Side-chain replacements in an antibody Fv modelled against an enterobacterial DNA-binding protein

A lysine just past the end of a helix marked the site on this target, a DNA-binding protein from Enterobacterales. It stood between a leucine-rich hydrophobic patch and the short C-terminal tail. All structures and binding effects described here were computed, and none was measured. Residues were numbered sequentially along each chain, without an antibody numbering scheme.

Target sequence: MITLDIKEFSMLLGIRESEIYHHIRKGIPINGVPFPKPLKQIKTHRFNYEEVMRFIEDLKGKGEL

Starting Fv: VH: EVQLLESGGGLVRPGGSLRLSCAASEFTFSKYNMVWVRQAPGKGLEWVSAIKPKDGKTYYADSVKSRFTISRDNSKNTLYLQMNSLRAEDTAVYYCARQGSSVELGLDLWGRGTLVTVSS VL: QSVLTQPPSVSAAPGQKVAVSCSGSSSIIRLMWISWYQQLPGTAPKLLIYDNNKRPSGIPDRFSGSKSGTSATLGITGLQTGDEADYYCGTQGIVSAIHVFGGGTRLTVL

Modelled complex:
């Protein structure tokens, strides 16, 4: 299973790591798209690659306004 | 025709200030992310700053953070870049660019650029 | 990190083909939407390819883009002397409006 850590995810989205932690803690979506949940069985915050791909594709169809 | 036109470039001494303007025409300016990109003589493209249309959130390259301020006036279809505490390394042609309406569309419209020279 | 790396120059004769590479520092480039820009001598950049492999209206199909592994590639076939330019790859943050450009590649048509 391919995963991303917080640093990789923050670089991909172009936002700070603190903003990633904020989204995880508060459950705040981005442009109406639910933010991916970190993997439950891993103490460090890592994200499933396939879930991130779906998230990014969902963002592609949304306006940035 | 759809276009962007920069102005306000010129010669300025180190430590000085300059304000760039970018006039947009024939598209709905208020709907687009707007971007400044610069190019030092003989060098490549360097992203400088961006501003989103709705929430007005701003983004800056580390090299210009705290010294440059991007702003927009949607009623005048105009993008601005206030440049303070200018340094020699800020010498460049500054381009105004429009980001396409979705993130994957890239910078789909560019102005002709305005030259800023910072020199003693 | 995520610095886009391009060769400084490439060259080929008229009528031939050339490839310009754009490499990331990690495999994360697989998730990025890569754009390519053409800058003819003395002019502003122009969008040439977006979304990795799509052409804006007015860009001939001899310009193509592809992405594989940790790199993206701009392909140009049927080279013309008017293709002599600097070519930049670029991407942006998917959520933020932060942009990154490669260092540029100068194409010489001999």

In the starting model, that lysine, Lys60, formed a salt bridge with light-chain Asp51 and lay against light-chain Trp33 and heavy-chain Glu104. Light-chain Leu31 covered target Leu4, Leu12, Tyr49, Met53 and Ile56, while light-chain Ile94, Val95 and Ser96 made backbone hydrogen bonds around target Leu12 and Leu13. CDR-H2 met the tail at Glu64 and Leu65. This design was the first baseline, the best-so-far design against which each round was compared.

In round 1, heavy-chain K54N with light-chain S96G left predicted binding about the same. Position 54 in CDR-H2 lost its contact with target Leu65. Gly96 in CDR-L3 gave up the serine's contacts with target Gly14 but kept the backbone bond to Leu13, which needed no side chain. New heavy-chain contacts with target Arg16 may have offset the losses. The baseline was retained.

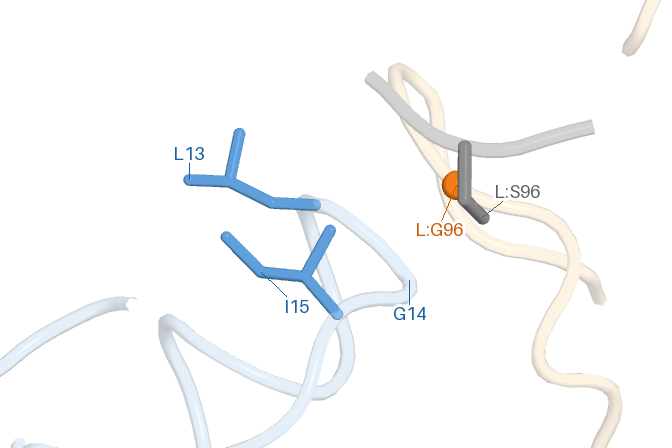
Light-chain S96G near target Leu13, Gly14 and Ile15, with the old side chain in gray, the new residue in orange and the target in blue. Here and below, any dashes link polar atoms that lie close in one sampled model; the text counts only contacts that most of the models share.

Round 2 introduced heavy-chain K57N, which ranked level with the baseline and was not kept. Neither residue at this CDR-H2 position had a steady hold on the target, which probably explained why removing the charge mattered little.

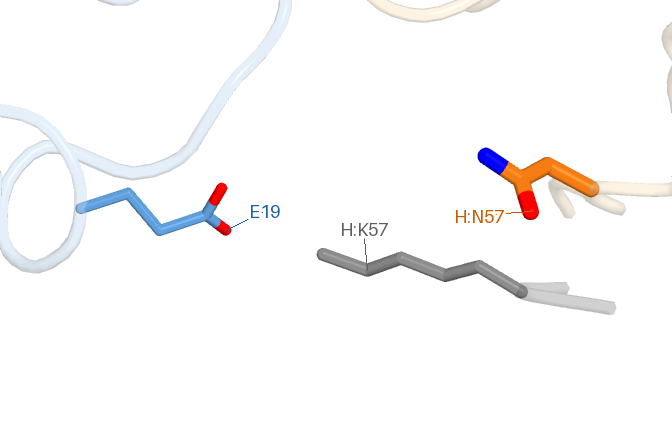
Heavy-chain K57N, shown with target Glu19.

Heavy-chain L105P, in round 3, made no appreciable difference to predicted binding and was set aside. Proline restricts the backbone, but CDR-H3 appeared to tolerate it at a position where neither side chain consistently reached the target.

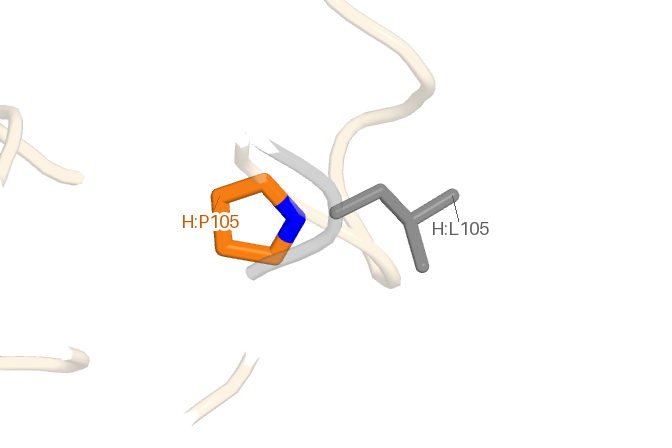
Heavy-chain L105P, with the old binder laid onto the new pose and no target residue near enough to draw.

In round 4, light-chain R30V gave a predicted loss and was discarded. Arg30 in CDR-L1 had only grazed target Ile2 and Tyr49, and the variant could not be placed confidently on the target. A short, β-branched side chain may have suited the loop poorly, but the contacts did not establish a cause.

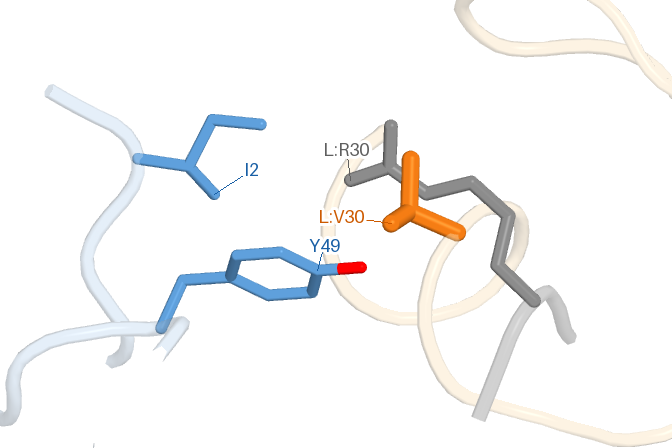
Light-chain R30V beside target Ile2 and Tyr49.

The round 5 variant, light-chain G93Q, was predicted to bind more tightly. Gly93 in CDR-L3 had made only marginal contact with target Leu12, Leu13 and Gly14. Glutamine hydrogen-bonded to the backbone of target Met11 and lay against Gly14. Backbone carbonyls at a helix end often lack partners, so a long amide side chain plausibly found an unused one, outweighing the lost bond from light-chain Ser96 to Gly14. This variant became the baseline.

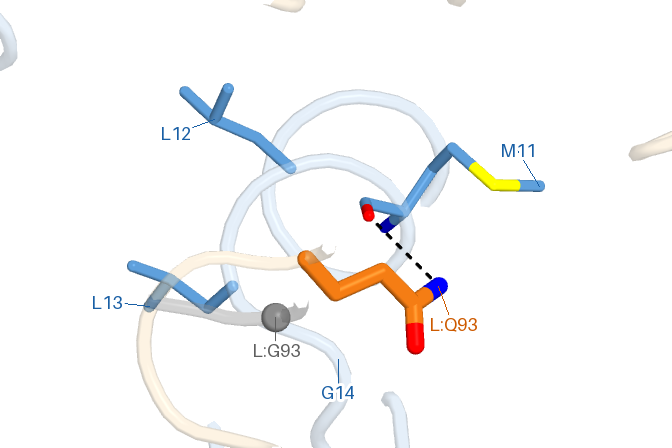
Light-chain G93Q with target Met11, Leu12, Leu13 and Gly14.

Round 6 tested light-chain I94T, with essentially no change in predicted binding. Ile94 had rested on target Leu12, Leu13 and Ile56. Threonine kept the Ile56 contact and the backbone bond to Leu12, and added a side-chain bond to the Leu12 backbone. That polar contact may have paid for the reduced packing. Isoleucine stayed in the baseline.

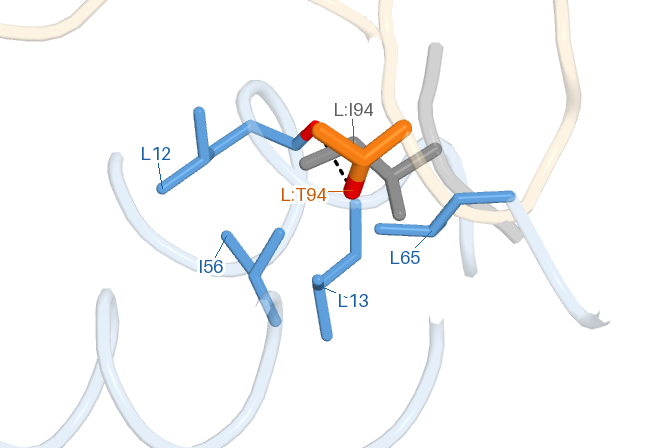
Light-chain I94T among target Leu12, Leu13, Ile56 and Leu65.

With heavy-chain E104R in round 7, predicted binding was weaker, and the replacement was dropped. In the baseline, Glu104 in CDR-H3 formed a salt bridge with target Lys60, whereas arginine paired with Glu57. The two bridges were apparently not equivalent, perhaps because the reversal removed a countercharge from Lys60. Light-chain Arg30 also came close to the like-charged target Arg46.

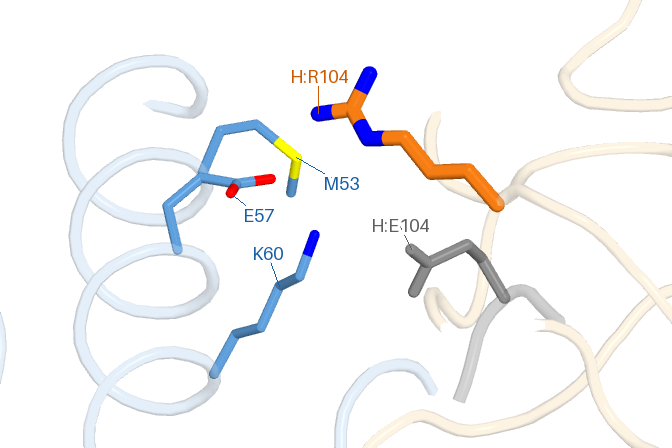
Heavy-chain E104R with target Met53, Glu57 and Lys60.

Round 8 combined heavy-chain P53G with light-chain W33F and produced a predicted gain. Gly53 in CDR-H2 lost the proline's faint contact with target Leu65, and Phe33 in CDR-L1 covered target Met53 and Ile56 as tryptophan had. Light-chain Ser27 gained a hydrogen bond to target Glu8. A more flexible loop or a better-fitting ring could have helped, but the contacts did not single out either. Both replacements entered the baseline.

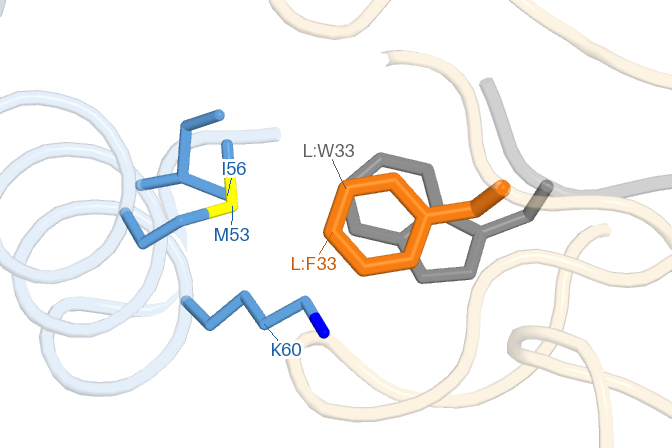
Light-chain W33F against target Met53, Ile56 and Lys60.

In round 9, light-chain I94D/V95A caused a large predicted loss and was rejected. Ile94 had covered target Leu12, Leu13 and Ile56, and Val95 had covered Leu13 and Ile15. No reliable pose emerged for the variant. Placing a carboxylate on a hydrophobic patch while shortening its neighbour was a likely cause, although the two effects could not be separated.

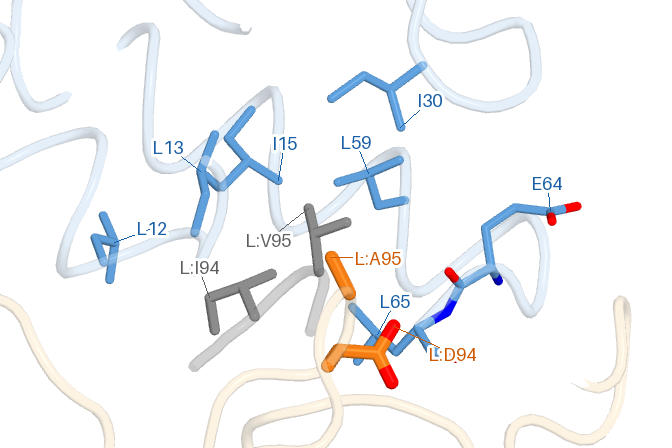
Light-chain I94D/V95A laid onto the earlier design's pose, with target Leu12, Leu13, Ile15, Ile30, Leu59, Glu64 and Leu65.

Light-chain I28V/D51S, in round 10, ranked about as well as the baseline and was not adopted. The shorter Val28 in CDR-L1 only brushed target Met11, and Ser51 in CDR-L2 lost the salt bridge to Lys60. That bridge seemed dispensable here, possibly because heavy-chain Val103 gained contact with target Leu65 and light-chain Leu31 gained a backbone bond to Tyr49.

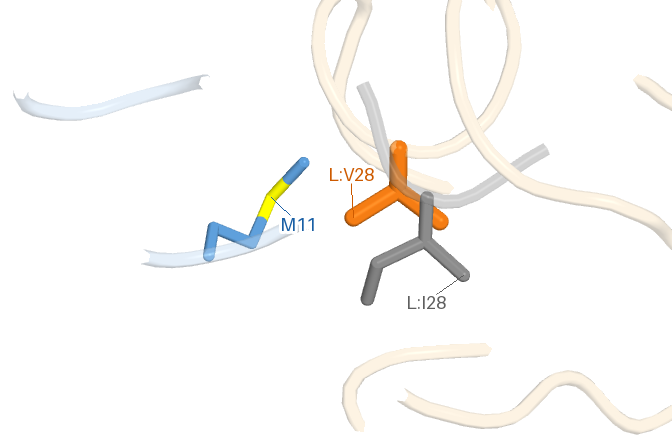
Light-chain I28V next to target Met11.

Round 11 paired heavy-chain S102W with light-chain I94L, and the variant was predicted to bind more weakly. Ser102 in CDR-H3 had lightly touched target Lys60 and Leu65, but tryptophan found no steady partner. Leu94 retained target Leu12 and Ile56 and lost Leu13. Position 94 may have preferred the β-branching shared by isoleucine and threonine, though the tryptophan could equally have been responsible. Neither replacement was kept.

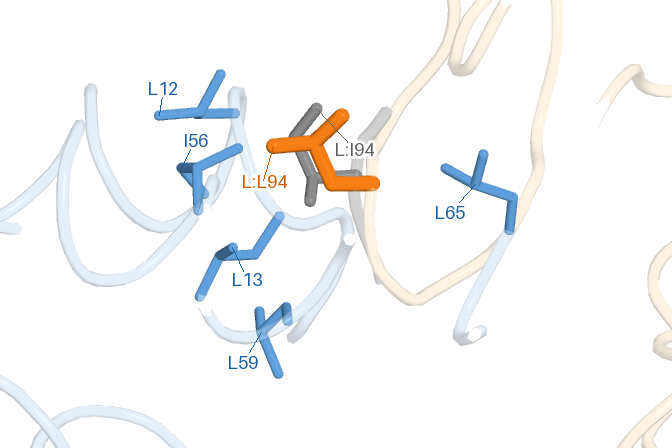
Light-chain I94L with target Leu12, Leu13, Ile56, Leu59 and Leu65.

After heavy-chain N33T in round 12, predicted binding was stronger. Asn33 in CDR-H1 had hydrogen-bonded to the backbone of target Leu65. Threonine instead engaged Glu64 through both its hydroxyl and its backbone. The backbones of heavy-chain Gly53 and Lys54 also bonded to Glu64, as the Lys54 salt bridge disappeared. The smaller residue probably let the carboxylate settle into a cradle of hydrogen-bond donors. This became the new baseline.

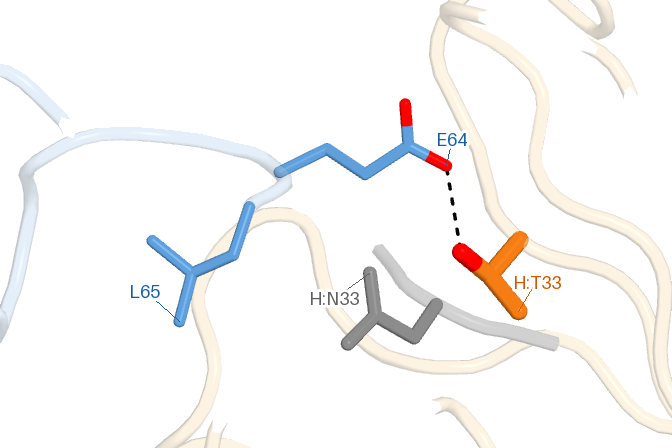
Heavy-chain N33T with target Glu64 and Leu65.

In round 13, heavy-chain K52I with light-chain S96A ranked worse and was not carried forward. Ile52 in CDR-H2 could not replace the lysine's hydrogen bond to the backbone of target Leu65, and bonds from heavy-chain Thr33, Gly53 and Lys54 to Glu64 were lost as well. Ala96 preserved the serine's contacts with target Leu13 and Gly14, making K52I the likelier cause, although it was not tested alone.

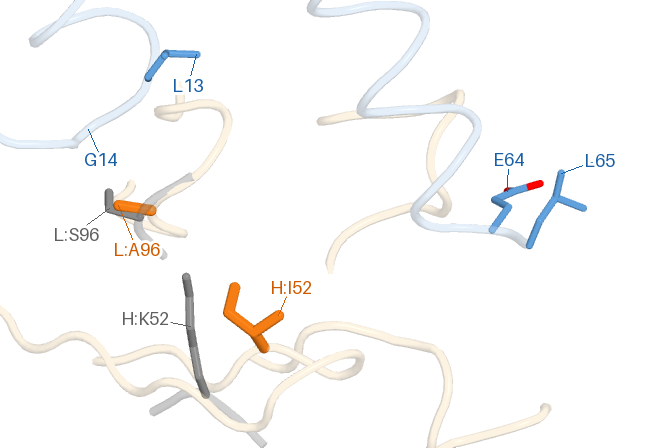
Light-chain S96A and heavy-chain K52I with target Leu13, Gly14, Glu64 and Leu65.

Heavy-chain Y32S, in round 14, resulted in a predicted loss, so the baseline stood. Tyr32 in CDR-H1 had scarcely reached target Glu64, and serine made no steady contact. However, the backbone bonds from heavy-chain Gly53 and Lys54 to Glu64 disappeared, suggesting that the ring had supported the cradle indirectly.

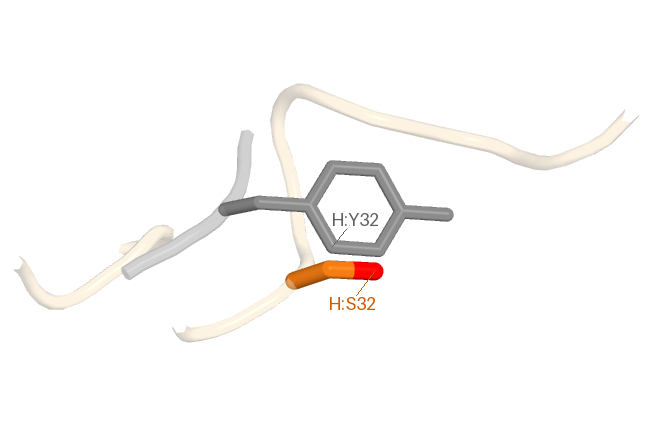
Heavy-chain Y32S, with no target residue close enough to be shown.

Round 15 introduced light-chain R30Q/Q92K, which ranked better and became the baseline. Gln30 settled against target Tyr49, which arginine had only grazed, while position 92 in CDR-L3 had no steady target contact before or after. Light-chain Ser27 lost its bond to target Glu8, and Ile94 its packing on Leu12. Together with the valine result, this suggested that position 30 suited a long, unbranched side chain, but the gain could not be assigned to either replacement alone.

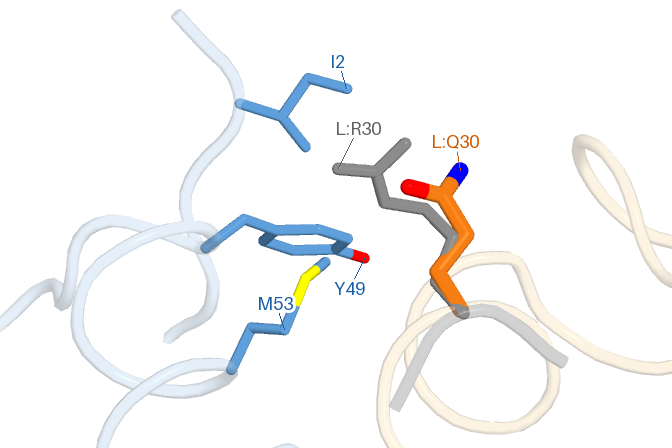
Light-chain R30Q with target Ile2, Tyr49 and Met53.

The best design overall carried heavy-chain N33T/P53G and light-chain R30Q/W33F/Q92K/G93Q. It showed a large predicted gain over the start, and its interface was modelled with confidence.

Final Fv: VH: EVQLLESGGGLVRPGGSLRLSCAASEFTFSKYTMVWVRQAPGKGLEWVSAIKGKDGKTYYADSVKSRFTISRDNSKNTLYLQMNSLRAEDTAVYYCARQGSSVELGLDLWGRGTLVTVSS VL: QSVLTQPPSVSAAPGQKVAVSCSGSSSIIQLMFISWYQQLPGTAPKLLIYDNNKRPSGIPDRFSGSKSGTSATLGITGLQTGDEADYYCGTKQIVSAIHVFGGGTRLTVL

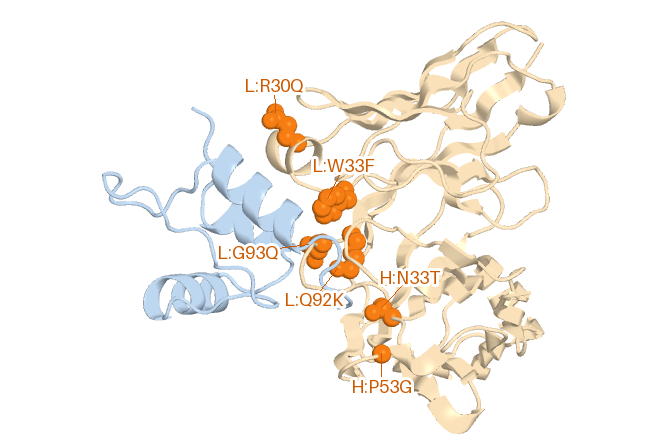
The final complex, with the target in pale blue, the binder in pale orange and side chains differing from the start as orange spheres.

The predictions favored hydrophobic cover for the target patch around Leu12, Leu13, Met53 and Ile56, supplied by light-chain Leu31, Phe33, Ile94 and Val95, with threonine tolerated at position 94. At the patch's edges they favored amides, with light-chain Gln93 reaching the Met11 backbone and, less certainly, Gln30 resting on Tyr49. Target Glu64 was best served by a small hydroxyl-bearing residue at heavy-chain 33 and the backbone of positions 53 and 54, with Tyr32 nearby and Lys52 holding Leu65. Near target Lys60, an acid was preferred to arginine at heavy-chain 104. The predictions argued against valine at light-chain 30, removal of the heavy-chain Tyr32 ring and, from paired replacements only, isoleucine at heavy-chain 52 or tryptophan at heavy-chain 102 alongside leucine at light-chain 94. They argued most strongly against trading the hydrophobic tip of CDR-L3 for a charge and a shorter side chain.